Designing a minibinder against SKA complex subunit 1

The chemical problem at this site is how to cover a surface that is both greasy and polar. Tyrosine rings and aliphatic side chains lie among charged groups and loop backbone, and a binder that shields them from water has to offer suitable partners in return.

Our target is SKA complex subunit 1 from parrots (Psittaciformes), possibly just one domain of it: MKGHITCDQINVVINNLNRAMMAKYKVRDQAVGSMSTTDKTLYYKYLEQENKDTEGCYFIVEDDIKLFTGMKTDKRFRQILVILRHCRRLREIRSSGIIRYVIY

We start from a helical minibinder of 93 residues: NLSAKEIQKRALRIFEILKRGLGEKEFKEVEKEVEETIKEMNSKEAAQYLSIVIDILEYFLNNVAKSKRSKELLKKAIKELRKKLKVVEEENQ

Backbone model:
Amino acid sequence: MKGHITCDQINVVINNLNRAMMAKYKVRDQAVGSMSTTDKTLYYKYLEQENKDTEGCYFIVEDDIKLFTGMKTDKRFRQILVILRHCRRLREIRSSGIIRYVIY
Amino acid sequence: NLSAKEIQKRALRIFEILKRGLGEKEFKEVEKEVEETIKEMNSKEAAQYLSIVIDILEYFLNNVAKSKRSKELLKKAIKELRKKLKVVEEENQ
Repeated sequence: MKGHITCDQINVVINNLNRAMMAKYKVRDQAVGSMSTTDKTLYYKYLEQENKDTEGCYFIVEDDIKLFTGMKTDKRFRQILVILRHCRRLREIRSSGIIRYVIY
Repeated sequence: NLSAKEIQKRALRIFEILKRGLGEKEFKEVEKEVEETIKEMNSKEAAQYLSIVIDILEYFLNNVAKSKRSKELLKKAIKELRKKLKVVEEENQ
């Protein structure tokens, strides 16, 4: 059982990371004046996550993945992230106690 | 005339100040920045700007502030800016 990571499982994670990225930036890139209260809260949360290290990058955090895909971020998920990082499909930005994921 | 995106960009300067802290120093900076910014705007632009700044303050009040003092400073700032917004909106009539 351990070490059974298939191409299909990796592709599911990649698709979910891309879905979360797209969903996040749909909110992040809205004009504030037309947002619902829920969208405003998310928008400012996303701004709070930005810093010098994220300048010029599109990124998500683990909460974005959970929120937009419902995917469980368990041990298997984290093993797949390690694979994606080694394959240069994913980069981590670690600052201020938060891990941010840049997807290629 | 300033675009909505430019007005939003100016309001985000307030967000950056409050990211540094929610103390008296930061709220003095907020007050100064708001006063200087609305002087450069017409009433329509100022109303839009103030609305966004109030949204930012409410975000920090409801999601970030932990101490009683920080919450009191945020509530005071929101009250003062709502008064300014009301005056500015009446000027747009």

Every structure and outcome here is a computer prediction, based on how a model rates the interface, and none is a measurement.

At the outset, the binder's first helix presents Gln8, Leu12, Phe15 and Lys19, and its third presents Asp55, Ile56 and Tyr59. All mutations are in the binder, and each trial is built on and compared with the best design so far, the current lead.

Trial 1. We begin with Asp55→Asn, where the aspartate lies against target Lys40 and forms a salt bridge with it. The result is a large predicted loss, and the model cannot place the binder reliably. Asparagine has nearly the same shape but no charge, which suggests that the charge matters.

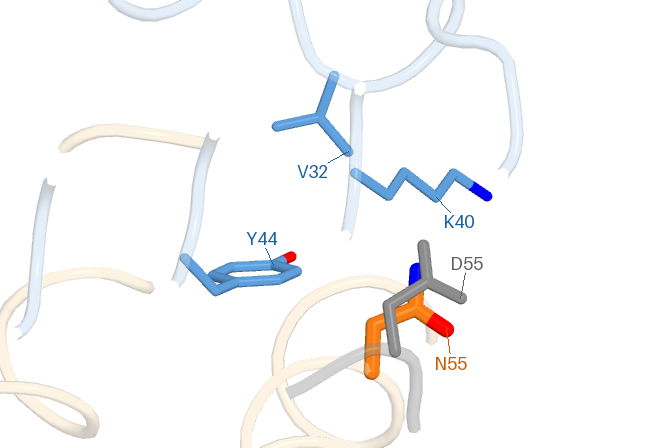
Asp55→Asn near target Val32, Lys40 and Tyr44, with the old side chain gray, the new one orange and target residues blue. Only one of the repeated predictions is pictured each time, with dashes for its possible hydrogen bonds; the discussion ignores those that don't recur across predictions.

Trial 2. Ile56→His replaces a side chain resting on target Tyr44. This ranks better and becomes the current lead. Histidine keeps that contact and adds hydrogen bonding to Tyr44, while binder Gln8 and Lys19 find further bonds to target backbone. A ring that is both flat and polar plausibly suits a tyrosine neighbor.

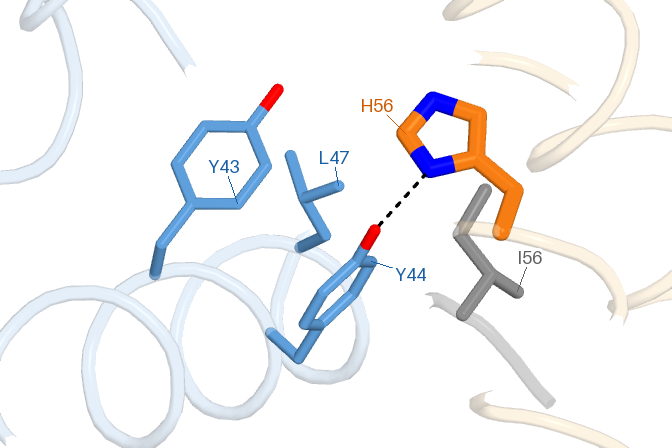
Ile56→His beside target Tyr43, Tyr44 and Leu47.

Trial 3. In Leu12→Met + Phe15→Leu, both original residues touch target Leu47, and the phenylalanine also meets Tyr44. The variant ranks far worse, with no dependable docked arrangement. Losing the broad ring may loosen the hydrophobic contact, though the methionine could also be responsible.

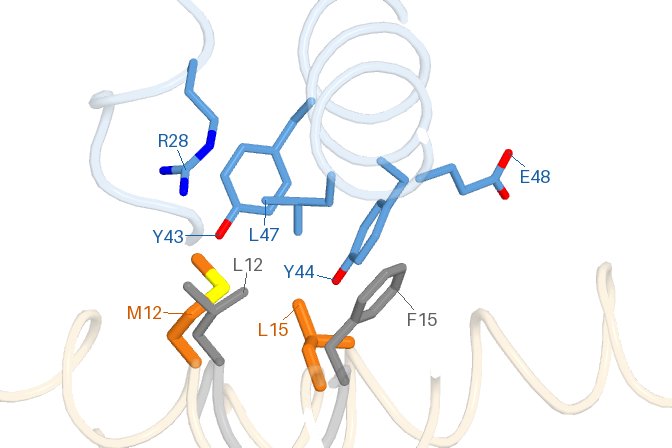
Leu12→Met + Phe15→Leu with target Arg28, Tyr43, Tyr44, Leu47 and Glu48.

Trial 4. Tyr59→Phe removes the hydroxyl from a residue that contacts target Tyr44 and Glu48 and hydrogen-bonds to the latter. The ranking is essentially unchanged, so we keep tyrosine. Phenylalanine still lies against both partners, implying that the hydrogen bond adds little.

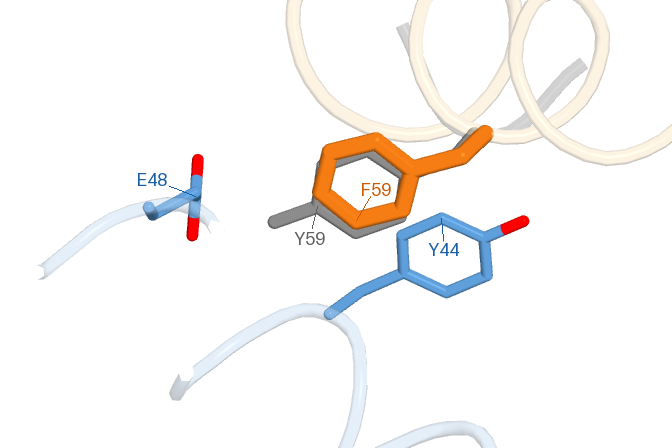
Tyr59→Phe next to target Tyr44 and Glu48.

Trial 5. Now consider Gln8→Trp + Val64→Arg. The glutamine bonds to target Tyr43 and the backbone of Gln30 and Val32, and touches Ala31 and Val32; the valine only grazes target Glu48. By the model, this variant is far less likely to bind, and its placement is uncertain. Tryptophan may be too bulky for the loop, but we cannot separate its effect from the arginine's.

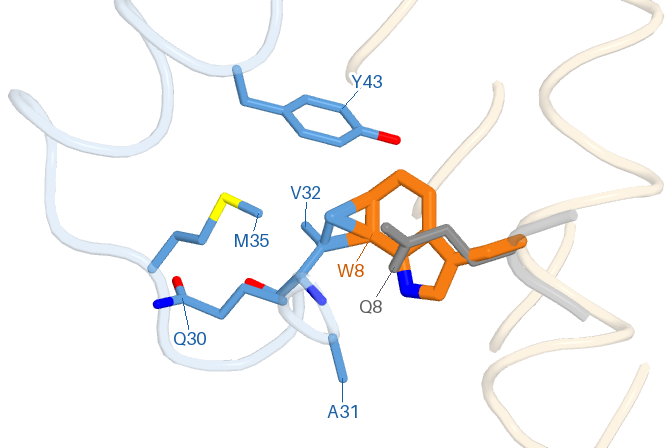
Gln8→Trp among target Gln30, Ala31, Val32, Met35 and Tyr43.

Trial 6. Lys5→Ala + Leu12→Ile changes a lysine with no lasting target contact and the leucine against target Leu47. We get a predicted gain, and both mutations enter the current lead. Isoleucine still meets Leu47, while binder His56 gives up a hydrogen bond to target Tyr44. These contacts explain little, and neither mutation can take the credit alone.

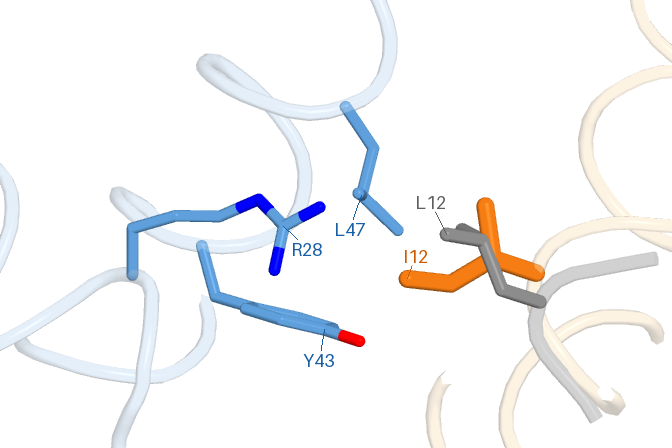
Leu12→Ile with target Arg28, Tyr43 and Leu47.

Trial 7. His56→Leu + Tyr59→Leu replaces two rings that lie on target Tyr44, the tyrosine also bonding to Glu48. The pair ranks far worse, and the model settles on no convincing complex. Perhaps leucines cover Tyr44 less well than flat rings do.

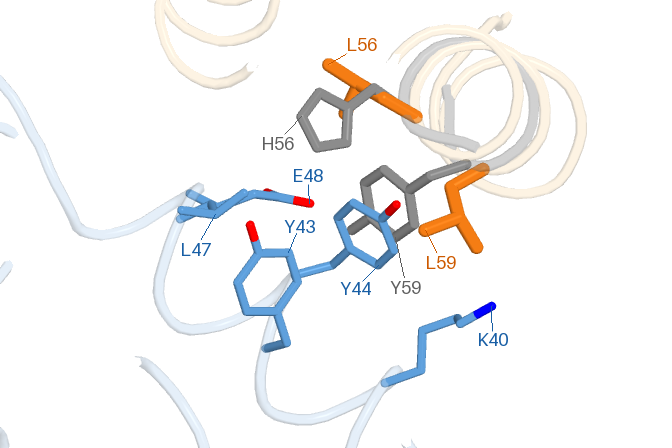
His56→Leu + Tyr59→Leu, overlaid on the earlier design's pose, with target Lys40, Tyr43, Tyr44, Leu47 and Glu48.

Trial 8. Gln8→Ile alters the residue that touches target Val32 and hydrogen-bonds to the backbone of Gln30 and Val32. A large predicted loss follows. Isoleucine contacts only target Ala31, and binder Asp55 loses its salt bridge, despite some new contacts from the third helix. This single mutation suggests that the loop needs a hydrogen-bonding partner, which a hydrocarbon side chain cannot be.

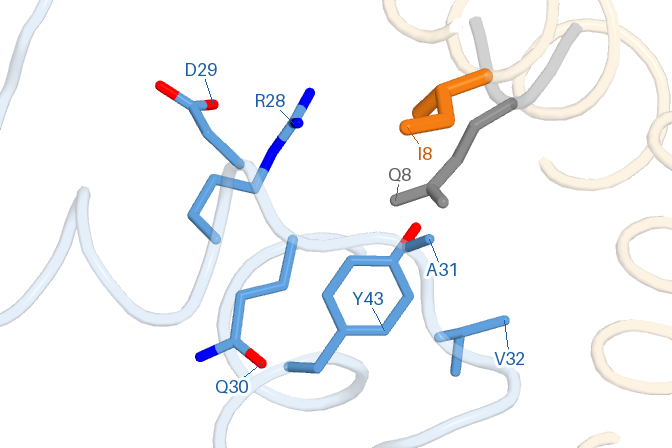
Gln8→Ile facing target Arg28, Asp29, Gln30, Ala31, Val32 and Tyr43.

Trial 9. Ile78→Leu sits in the binder's fourth helix, where the isoleucine has no regular contact with the target. It ranks about level, and the current lead stands. Leucine also stays clear of the interface, as we might expect for so conservative a swap.

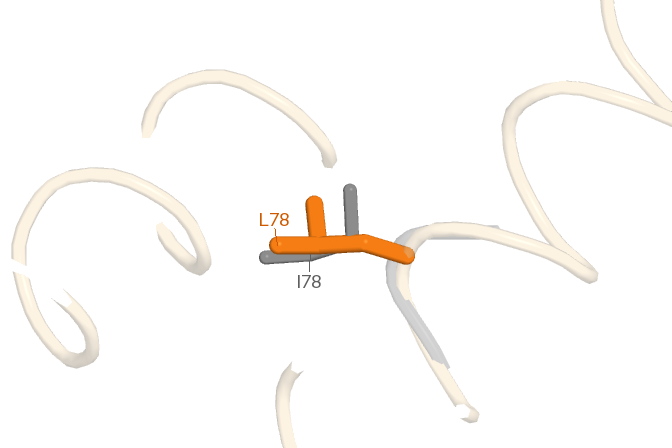
Ile78→Leu, with no target residue near enough to draw.

Trial 10. With Ile12→Pro + Tyr59→His, we change the partner of target Leu47 and the ring spanning target Tyr44 and Glu48. The design ranks far worse. Proline still touches Leu47, but histidine reaches only Tyr44, and binder Gln8 lets go of target Val32. Proline may distort the first helix, the smaller ring may cover too little, or both.

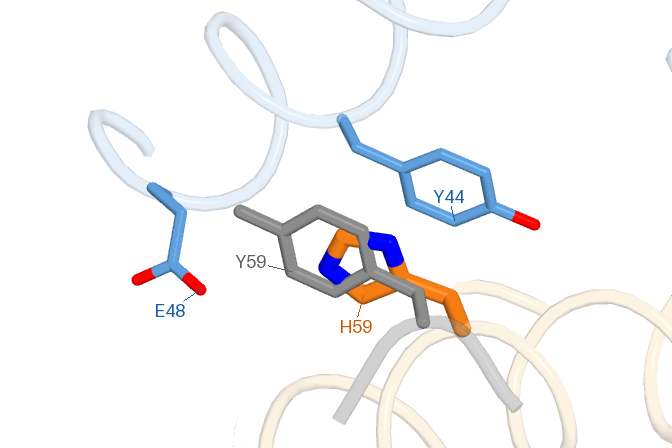
Tyr59→His beside target Tyr44 and Glu48.

Trial 11. Next is Ile12→Val + Lys19→Glu. The isoleucine meets target Leu47, while the lysine lies along Glu48 and bonds to the backbone of Leu47, Glu48 and Glu50. Predicted binding falls steeply, leaving no trustworthy pose. Glutamate cannot donate hydrogen bonds to backbone carbonyls and probably repels the target's glutamates, although the smaller valine may contribute.

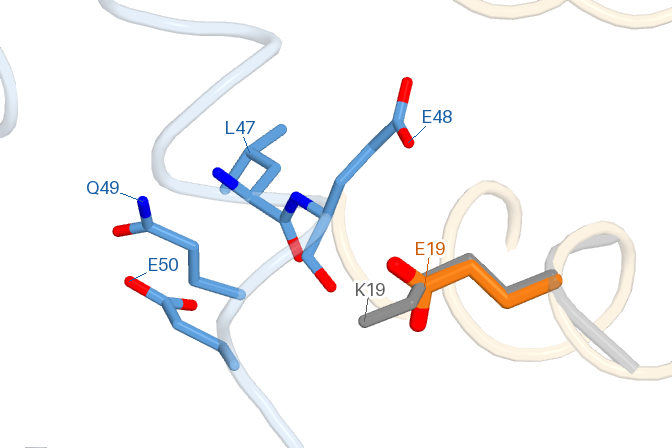
Lys19→Glu, overlaid on the earlier design's pose, with target Leu47, Glu48, Gln49 and Glu50.

Trial 12. Gln8→Glu + Ile12→Leu changes the amide bonded to target Gln30 and Val32 and restores the original neighbor of target Leu47. This ranks worse. Leucine keeps its contact, but glutamate merely brushes the loop. The missing hydrogen-bond donor is a likely cause, though the return to leucine may also cost something.

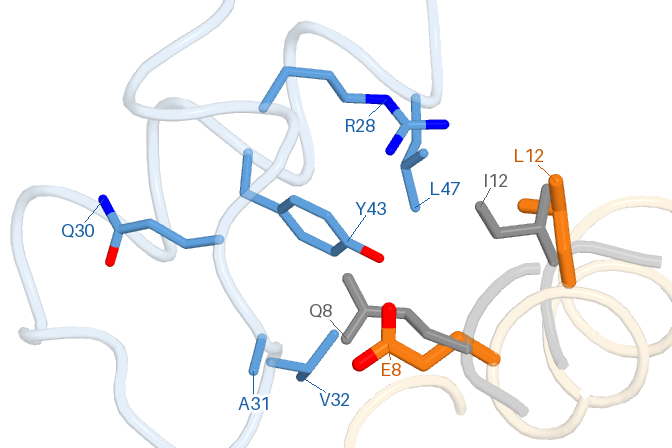
Gln8→Glu + Ile12→Leu with target Arg28, Gln30, Ala31, Val32, Tyr43 and Leu47.

Trial 13. Val30→Ala + Val53→Ala trims residues in the binder's second and third helices, neither in sustained contact with the target. The model finds this design more likely to bind, and it becomes the current lead. The alanines stay off the interface, yet binder Asp55 gains contact with target Val32 and a hydrogen bond to Tyr44, and binder His56 bonds to target Tyr43. The helices may settle differently, an indirect effect we cannot assign to either alanine.

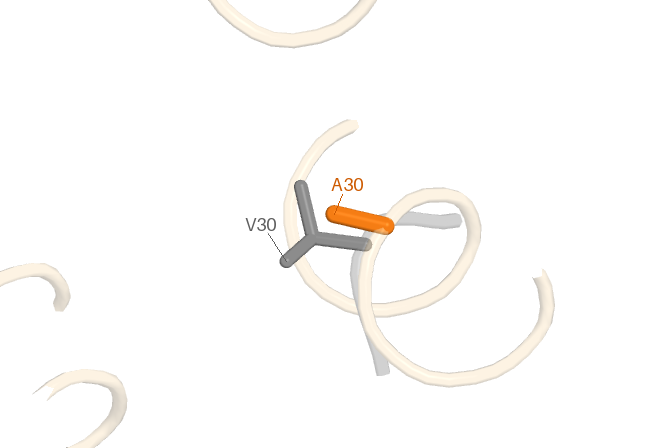
Binder Val30→Ala, with no target residue within drawing range.

Trial 14. In Phe15→Tyr + Ile52→Ala, the phenylalanine covers target Tyr44, Leu47 and Glu48, and the isoleucine just skims target Val32. The predicted loss is large. Tyrosine retains Tyr44 and Leu47 but not Glu48, and binder Ile12 and Lys19 lose their packing on Leu47 and Glu48, respectively. The hydroxyl may crowd this patch, or removing the isoleucine may unsettle the binder.

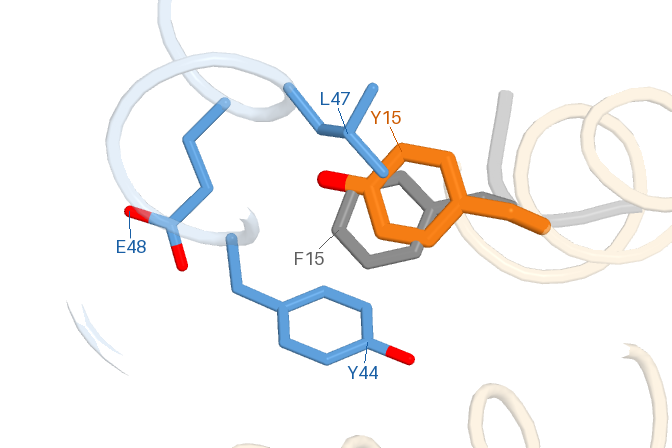
Phe15→Tyr against target Tyr44, Leu47 and Glu48.

Trial 15. Ile12→Leu + Asp55→Ser revisits the contact with target Leu47 and the aspartate that touches target Val32, bonds to Tyr44 and pairs with Lys40. The variant ranks worse. Leucine holds its contact and serine still bonds to Tyr44, but the salt bridge is gone. Together with the asparagine result, this points to the negative charge, though leucine may share the cost.

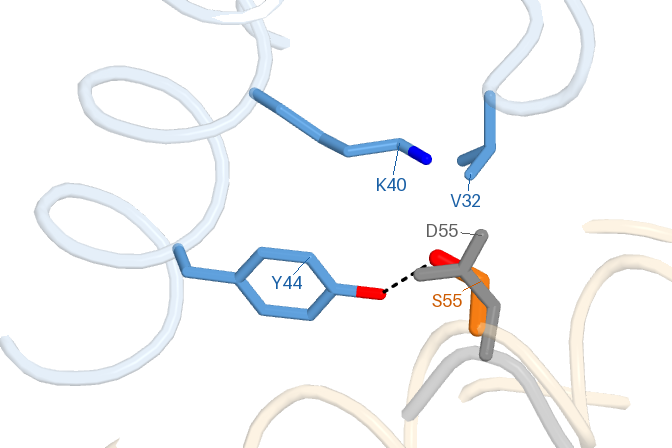
Asp55→Ser near target Val32, Lys40 and Tyr44.

Trial 16. Gln8→Pro again replaces the glutamine bonded to the backbone of target Gln30 and Val32. By the model, binding becomes much less likely. Proline makes no persistent target contact, and binder Asp55 loses its salt bridge. Proline has no donor for the loop and may also bend the helix.

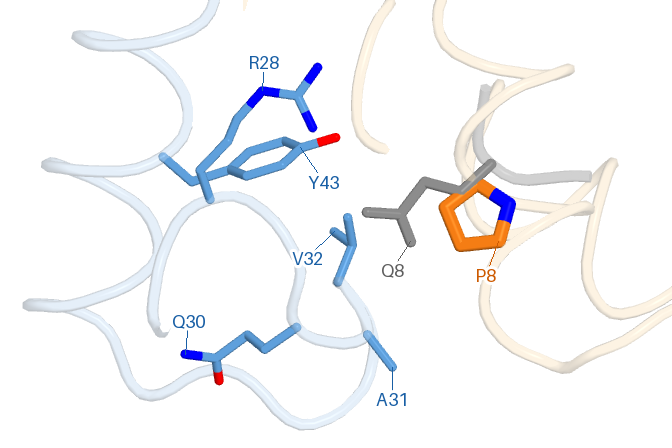
Gln8→Pro with target Arg28, Gln30, Ala31, Val32 and Tyr43.

Trial 17. Phe15→Val + Lys19→Phe changes the ring over target Tyr44, Leu47 and Glu48, and the lysine bonded to the nearby target backbone. We see a predicted loss. Valine touches Tyr44 and Leu47, and the new phenylalanine touches both plus Glu48, but the lysine's hydrogen bonds vanish, as do binder Asp55's bonds to target Lys40 and Tyr44. The relocated ring apparently cannot make up for what is lost.

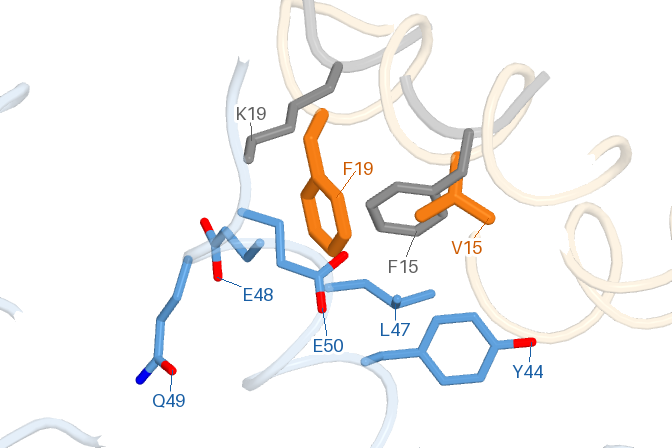
Phe15→Val + Lys19→Phe with target Tyr44, Leu47, Glu48, Gln49 and Glu50.

The best design overall comes from trial 13 and carries Lys5→Ala + Leu12→Ile + Val30→Ala + Val53→Ala + Ile56→His. It ranks far better than the start, with a confidently predicted interface.

Its sequence is: NLSAAEIQKRAIRIFEILKRGLGEKEFKEAEKEVEETIKEMNSKEAAQYLSIAIDHLEYFLNNVAKSKRSKELLKKAIKELRKKLKVVEEENQ

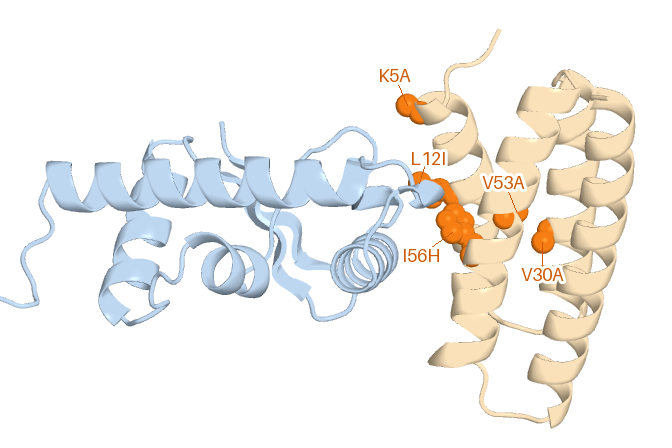
The whole final complex, with the target pale blue, the binder pale orange and the side chains that differ from the start as orange spheres.

So what does this target want? The predictions favor a hydrophobic center, with binder Ile12 on target Leu47 and binder Phe15 across target Tyr44, Leu47 and Glu48. Beside it they favor rings: binder His56 against target Tyr43 and Tyr44, and tyrosine or phenylalanine at binder position 59.

Around that center, they favor specific polar partners. Binder Gln8 serves the backbone of target Gln30 and Val32, binder Lys19 serves the backbone of target Leu47, Glu48 and Glu50, and binder Asp55 pairs with target Lys40. The paired alanines at binder positions 30 and 53 are also favored, without touching the target.

The predictions argue most directly against neutralizing Asp55 or placing isoleucine or proline at position 8. Less certainly, because those mutations came in pairs, they discourage glutamate at 8 or 19, proline at 12, any tested replacement for Phe15, and leucines in place of the rings at 56 and 59.